# Interface edits in a minibinder against an N-acetyltransferase domain-containing protein

The target was an N-acetyltransferase domain-containing protein.

Target sequence: MNIVVREAAIEDAQLIAHLTRTCWTDKVAATSSGHHESSERVCNDLMQGGGFVLLLDDEPVGSVRWLPLDTENNCWEMLRMGVLPAFRGEALSQHLLEAVIHAAQTSGIEELRLGVRSDQPRLLDLYAAFEFELAPELEYSHANPNEPAPHVMRRFLRN

Starting minibinder sequence: SEPGVRVYESKEVERLKRLIIIRTQWLHYEKKTGRFLREIVVVDRIKFDEKGNPRRERQRFIRFNPDR

Nothing here was measured experimentally; all structures and outcomes are computational predictions.

## 1. K17P and W26E

The mutant combining K17P and W26E ranked better than the starting design and became the incumbent. On the binder's second strand, Trp26 had made no lasting contact, whereas Glu26 hydrogen-bonded to His102 in a target helix. Loop position 17 had no steady partner as either lysine or proline. Elsewhere, binder Phe64 and Pro66 gained packing against target Ile3 and Met1, respectively. The new hydrogen bond may have helped, but neither edit was tested alone.

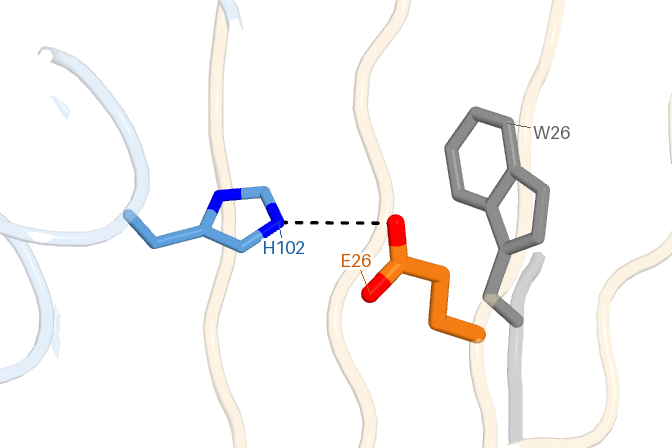
W26E is shown beside target His102, with the old side chain in gray, the new one in orange and the target in blue. These views use one predicted model apiece and draw its polar contacts as dashes; some don't hold up in repeat predictions, and the text doesn't count them.

## 2. R58S and F64Q

Together, R58S and F64Q ranked far worse and were discarded. On the incumbent's fourth strand, Arg58 only grazed target Glu7, but Phe64 formed a backbone hydrogen bond with target Ile3 and rested against Ile3, Val5, His95 and Glu98. The mutant could not be placed reliably on the target. Exchanging that well-packed ring for a polar amide seemed the likelier cause.

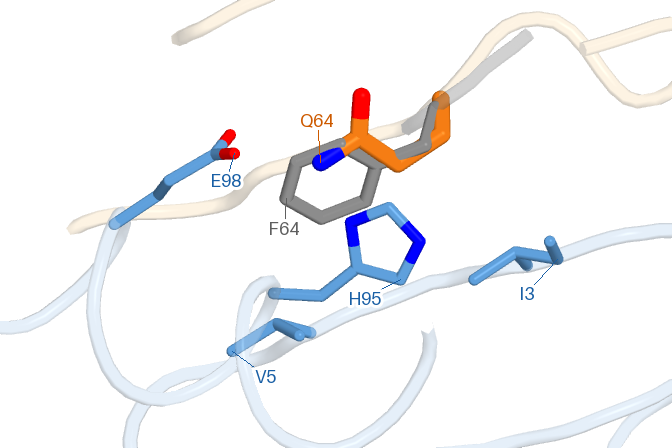
F64Q is shown with target Ile3, Val5, His95 and Glu98.

## 3. D67N

D67N left the ranking essentially unchanged and was not kept. This binder loop position had no persistent target contact as either acid or amide. A salt bridge appeared between binder Arg68 and target Glu98, without evident benefit.

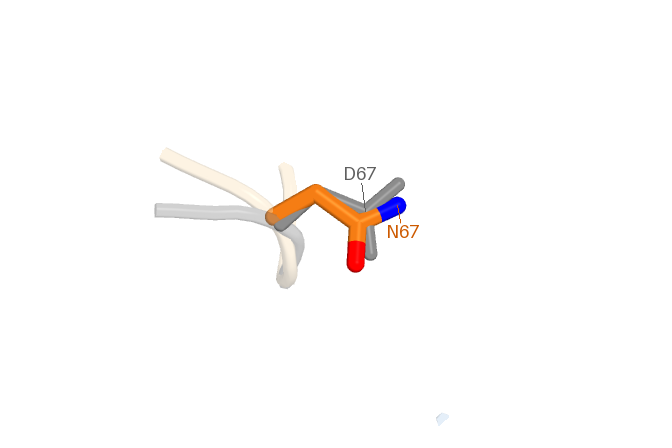
D67N is shown with no target residue near enough to be drawn.

## 4. I40T and F64I

By the score, the I40T and F64I mutant was far inferior, so the incumbent stood. Ile40, on the binder's third strand, had leaned against target His102, while Phe64 had spanned the target's strand and helix. No dependable arrangement emerged for the mutant. Threonine is smaller and more polar than isoleucine, and isoleucine lacks phenylalanine's flat face, so either edit could have spoiled the packing.

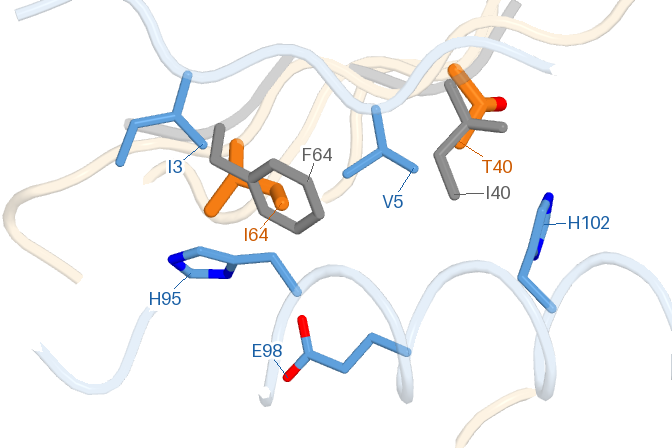
F64I and I40T are shown with target Ile3, Val5, His95, Glu98 and His102.

## 5. R38K and P66A

With R38K and P66A, the design ranked about level with the incumbent, and neither edit was retained. On the binder's third strand, Lys38 preserved arginine's salt bridge to target Glu98, suggesting that either positive side chain could serve. In the binder's terminal loop, Pro66 had touched target Met1 and Ile3, whereas Ala66 reached only Met1. Binder Glu26 gained packing against target His102, while binder Arg63 lost its hydrogen bond to target Asn2.

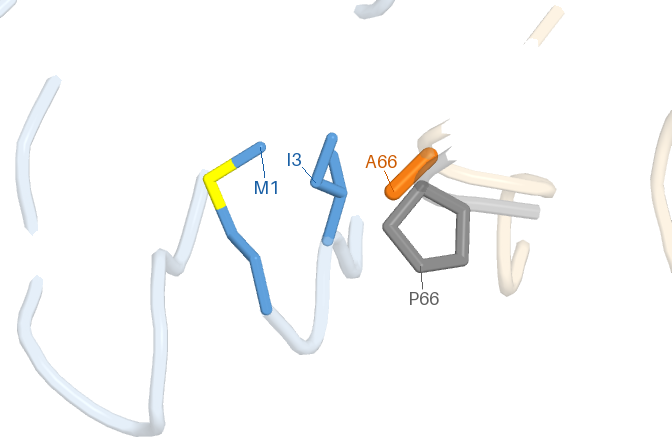
P66A is shown with target Met1 and Ile3.

## 6. P66I

P66I ranked worse and was set aside. Proline had fitted against target Met1 and Ile3, but with isoleucine the binder's placement became uncertain. Since alanine had been tolerated, the difficulty was more plausibly the added, branched bulk than the loss of proline's ring.

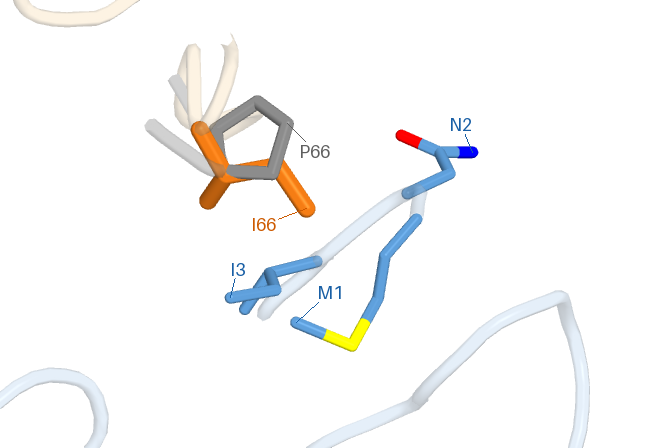
P66I is shown with target Met1, Asn2 and Ile3.

## 7. I40S and P66F

Pairing I40S with P66F gave a mutant far inferior by the score, and it was dropped. The incumbent's Ile40 had contacted target His102, and its Pro66 target Met1 and Ile3; the mutant yielded no trustworthy complex for comparison. A large ring at position 66 may have crowded the site, and serine offered little nonpolar surface at position 40, but the effects could not be separated.

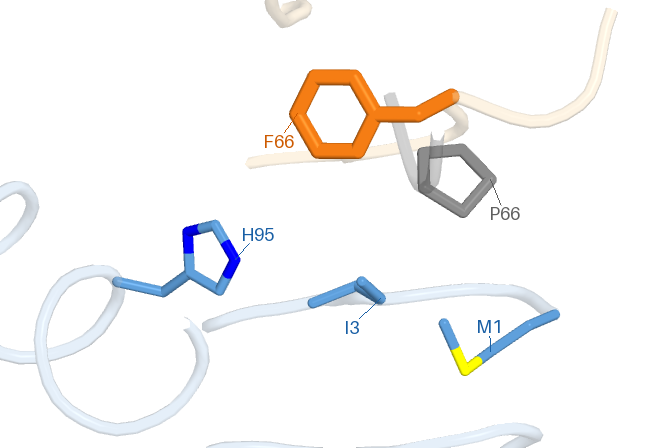
P66F is shown with target Met1, Ile3 and His95.

## 8. I62K

The single edit I62K ranked far worse and was rejected. Midway along the binder's fourth strand, Ile62 had paired its backbone with target Val5 and set its side chain against Ala99 in the helix. With lysine, no convincing binding geometry was found, probably because a charge was poorly accommodated on this largely nonpolar patch.

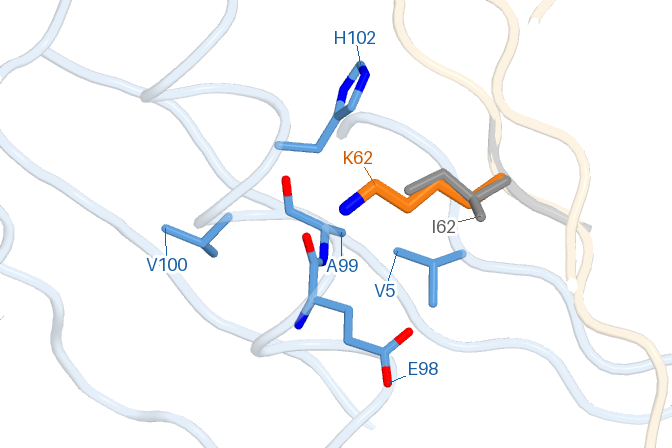
I62K is shown with target Val5, Glu98, Ala99, Val100 and His102.

## 9. R60H

R60H was inferior by the score, leaving the incumbent in place. Arg60, also on the binder's fourth strand, had held target Glu7 through backbone hydrogen bonding and a salt bridge while lying against Glu7, Phe52 and Ala103. The mutant's position on the target was unresolved. Histidine, being shorter and mostly neutral, presumably could not supply the same reach and charge.

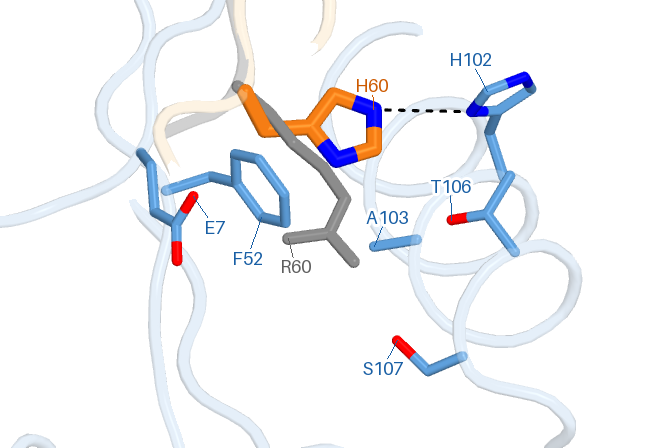
R60H is shown with target Glu7, Phe52, His102, Ala103, Thr106 and Ser107.

## 10. Q59N

The ranking hardly moved with Q59N, which was not carried forward. Both amides merely brushed target Glu7 from the binder's fourth strand, so shortening this side chain apparently mattered little. Neighboring binder Arg60 gained a hydrogen bond to target Thr106.

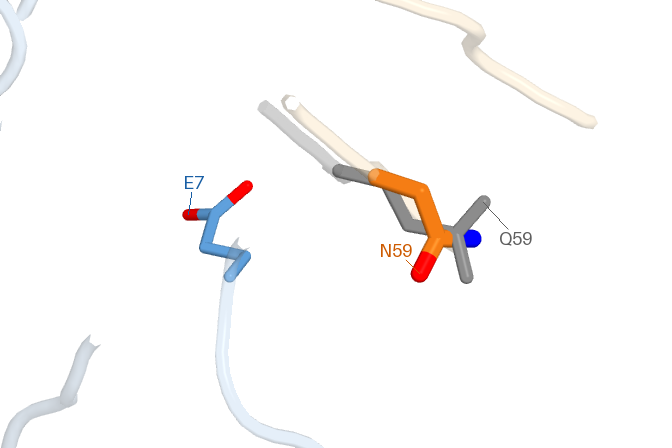
Q59N is shown with target Glu7.

## 11. F61E

F61E proved superior by the score and joined K17P and W26E in the incumbent. On the binder's fourth strand, Phe61 had lain against target Arg6, whereas Glu61 contacted both Val4 and Arg6. A carboxylate may have suited the vicinity of that arginine better than a hydrophobic ring did, although no salt bridge was seen.

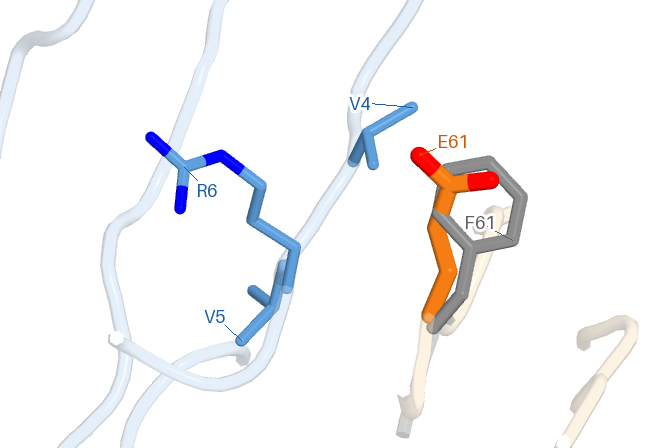
F61E is shown with target Val4, Val5 and Arg6.

## 12. F64R

Against the new incumbent, F64R ranked far worse and was discarded. The binder's phenyl ring had nestled among target Ile3, Val5, His95 and Glu98, and the arginine mutant had no reliable placement. As a lone edit, it showed that this side chain mattered in its own right. Any attraction to Glu98 apparently failed to repay the lost hydrophobic packing.

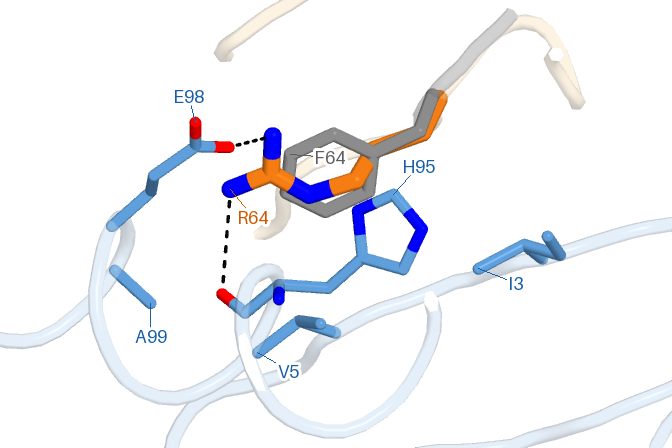
F64R is shown with target Ile3, Val5, His95, Glu98 and Ala99.

## 13. R60K and F64L

The mutant bearing R60K and F64L was far inferior by the score and was not adopted. Its complex was too uncertain to show whether the salt bridge to target Glu7 or the packing around target Ile3 and Val5 survived. Lysine conserved charge and leucine conserved hydrophobicity, which suggested that at least one of these binder positions also required a particular shape.

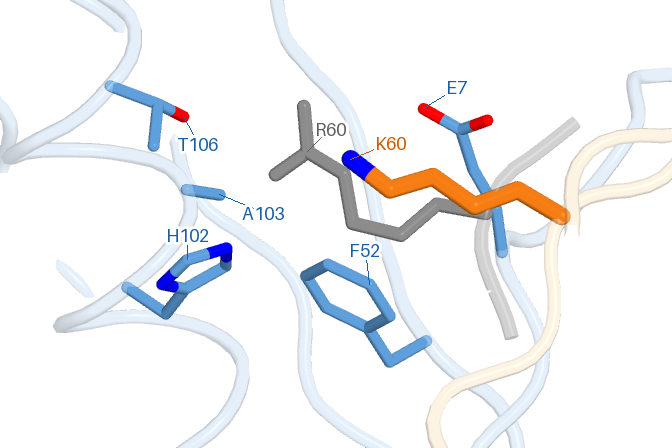
R60K is shown with target Glu7, Phe52, His102, Ala103 and Thr106.

## 14. F64K

F64K ranked far worse, and the incumbent kept Phe64. Where the ring had covered target Ile3, Val5, His95 and Glu98, lysine gave no well-defined interface. As with arginine, a flexible, charged chain seemed a poor substitute for an aromatic surface.

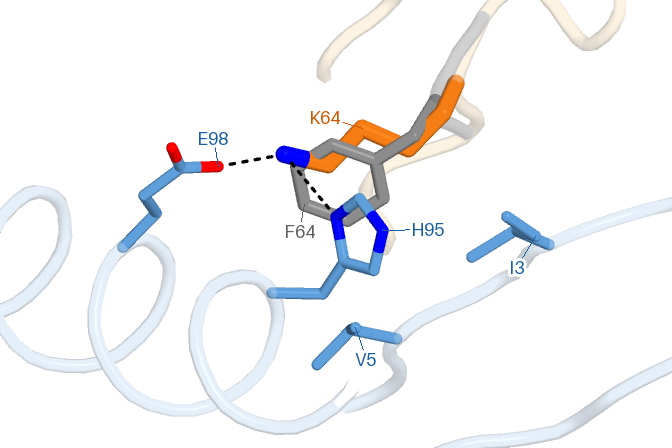
F64K is shown with target Ile3, Val5, His95 and Glu98.

## 15. I62Y

I62Y ranked far better and was added to the incumbent. Ile62 had packed only against target Ala99. Tyr62 kept the backbone pairing with target Val5, spread across Val5, Phe52, Ala99 and His102, and hydrogen-bonded to His102 and the backbone of Ala99. The ring appeared to fill the space between the target's strands and helix, with polar partners available for its hydroxyl.

Nearby, binder Arg60 gained a hydrogen bond to target Ser107 and lost its packing against Glu7, though the salt bridge remained. Binder Pro66 picked up contact with target Ile3, and binder Glu26 gave up its hydrogen bond to target His102.

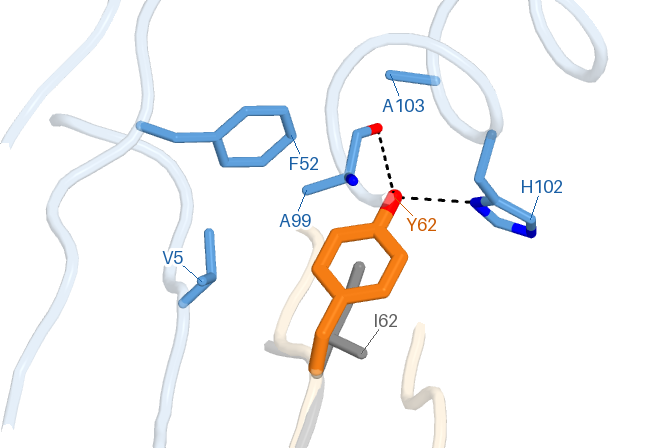
I62Y is shown with target Val5, Phe52, Ala99, His102 and Ala103.

## 16. R60N and Y62F

Combining R60N with Y62F made the design far inferior by the score, and both edits were rejected. The binder shifted, and its Pro66 lost contact with target Met1. Asn60 still hydrogen-bonded to target Glu7 but lacked the salt bridge, the packing against Phe52 and Ala103, and the bonds to Thr106 and Ser107. Phe62 retained tyrosine's packing and backbone pairing but not its hydrogen bonds to target Ala99 and His102. Either set of losses could have contributed.

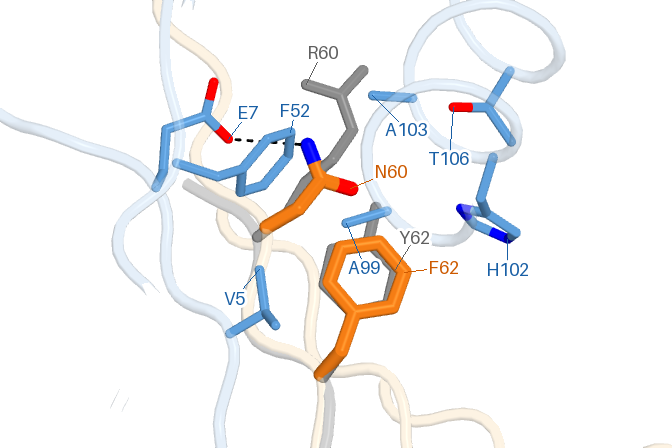
Y62F and R60N are shown with target Val5, Glu7, Phe52, Ala99, His102, Ala103 and Thr106.

## The final design and the target's preferences

The best design carried K17P, W26E, F61E and I62Y. It ranked far better than the start, and its interface was predicted with confidence.

Final sequence: SEPGVRVYESKEVERLPRLIIIRTQELHYEKKTGRFLREIVVVDRIKFDEKGNPRRERQREYRFNPDR

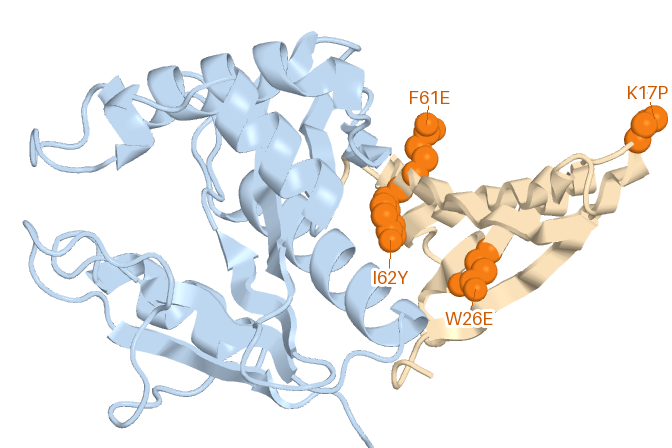
The final complex is shown with the target in pale blue, the binder in pale orange and the side chains that differ from the start as orange spheres.

The predictions favored a binder strand whose positions 60, 62 and 64 paired through the backbone with target Glu7, Val5 and Ile3, while their side chains reached the adjacent helix. Arginine suited position 60, offering length, charge and hydrogen bonding. Tyrosine suited position 62, combining aromatic packing with a hydroxyl, and phenylalanine suited position 64.

Around this core, the predictions preferred glutamate to phenylalanine at binder position 61 and a compact residue at 66. A positive side chain at 38 met target Glu98, Ile40 covered target His102, and Arg63 contacted target Asn2 and Val4, although none was tested alone. Binder Pro17 and Glu26 were favored as a pair, but neither belonged to the final interface.

The predictions argued against positive charge at binder positions 62 and 64, histidine at 60 and added bulk at 66. Every mutant that replaced Arg60 or Phe64 ranked worse, even the one pairing conservative edits at both.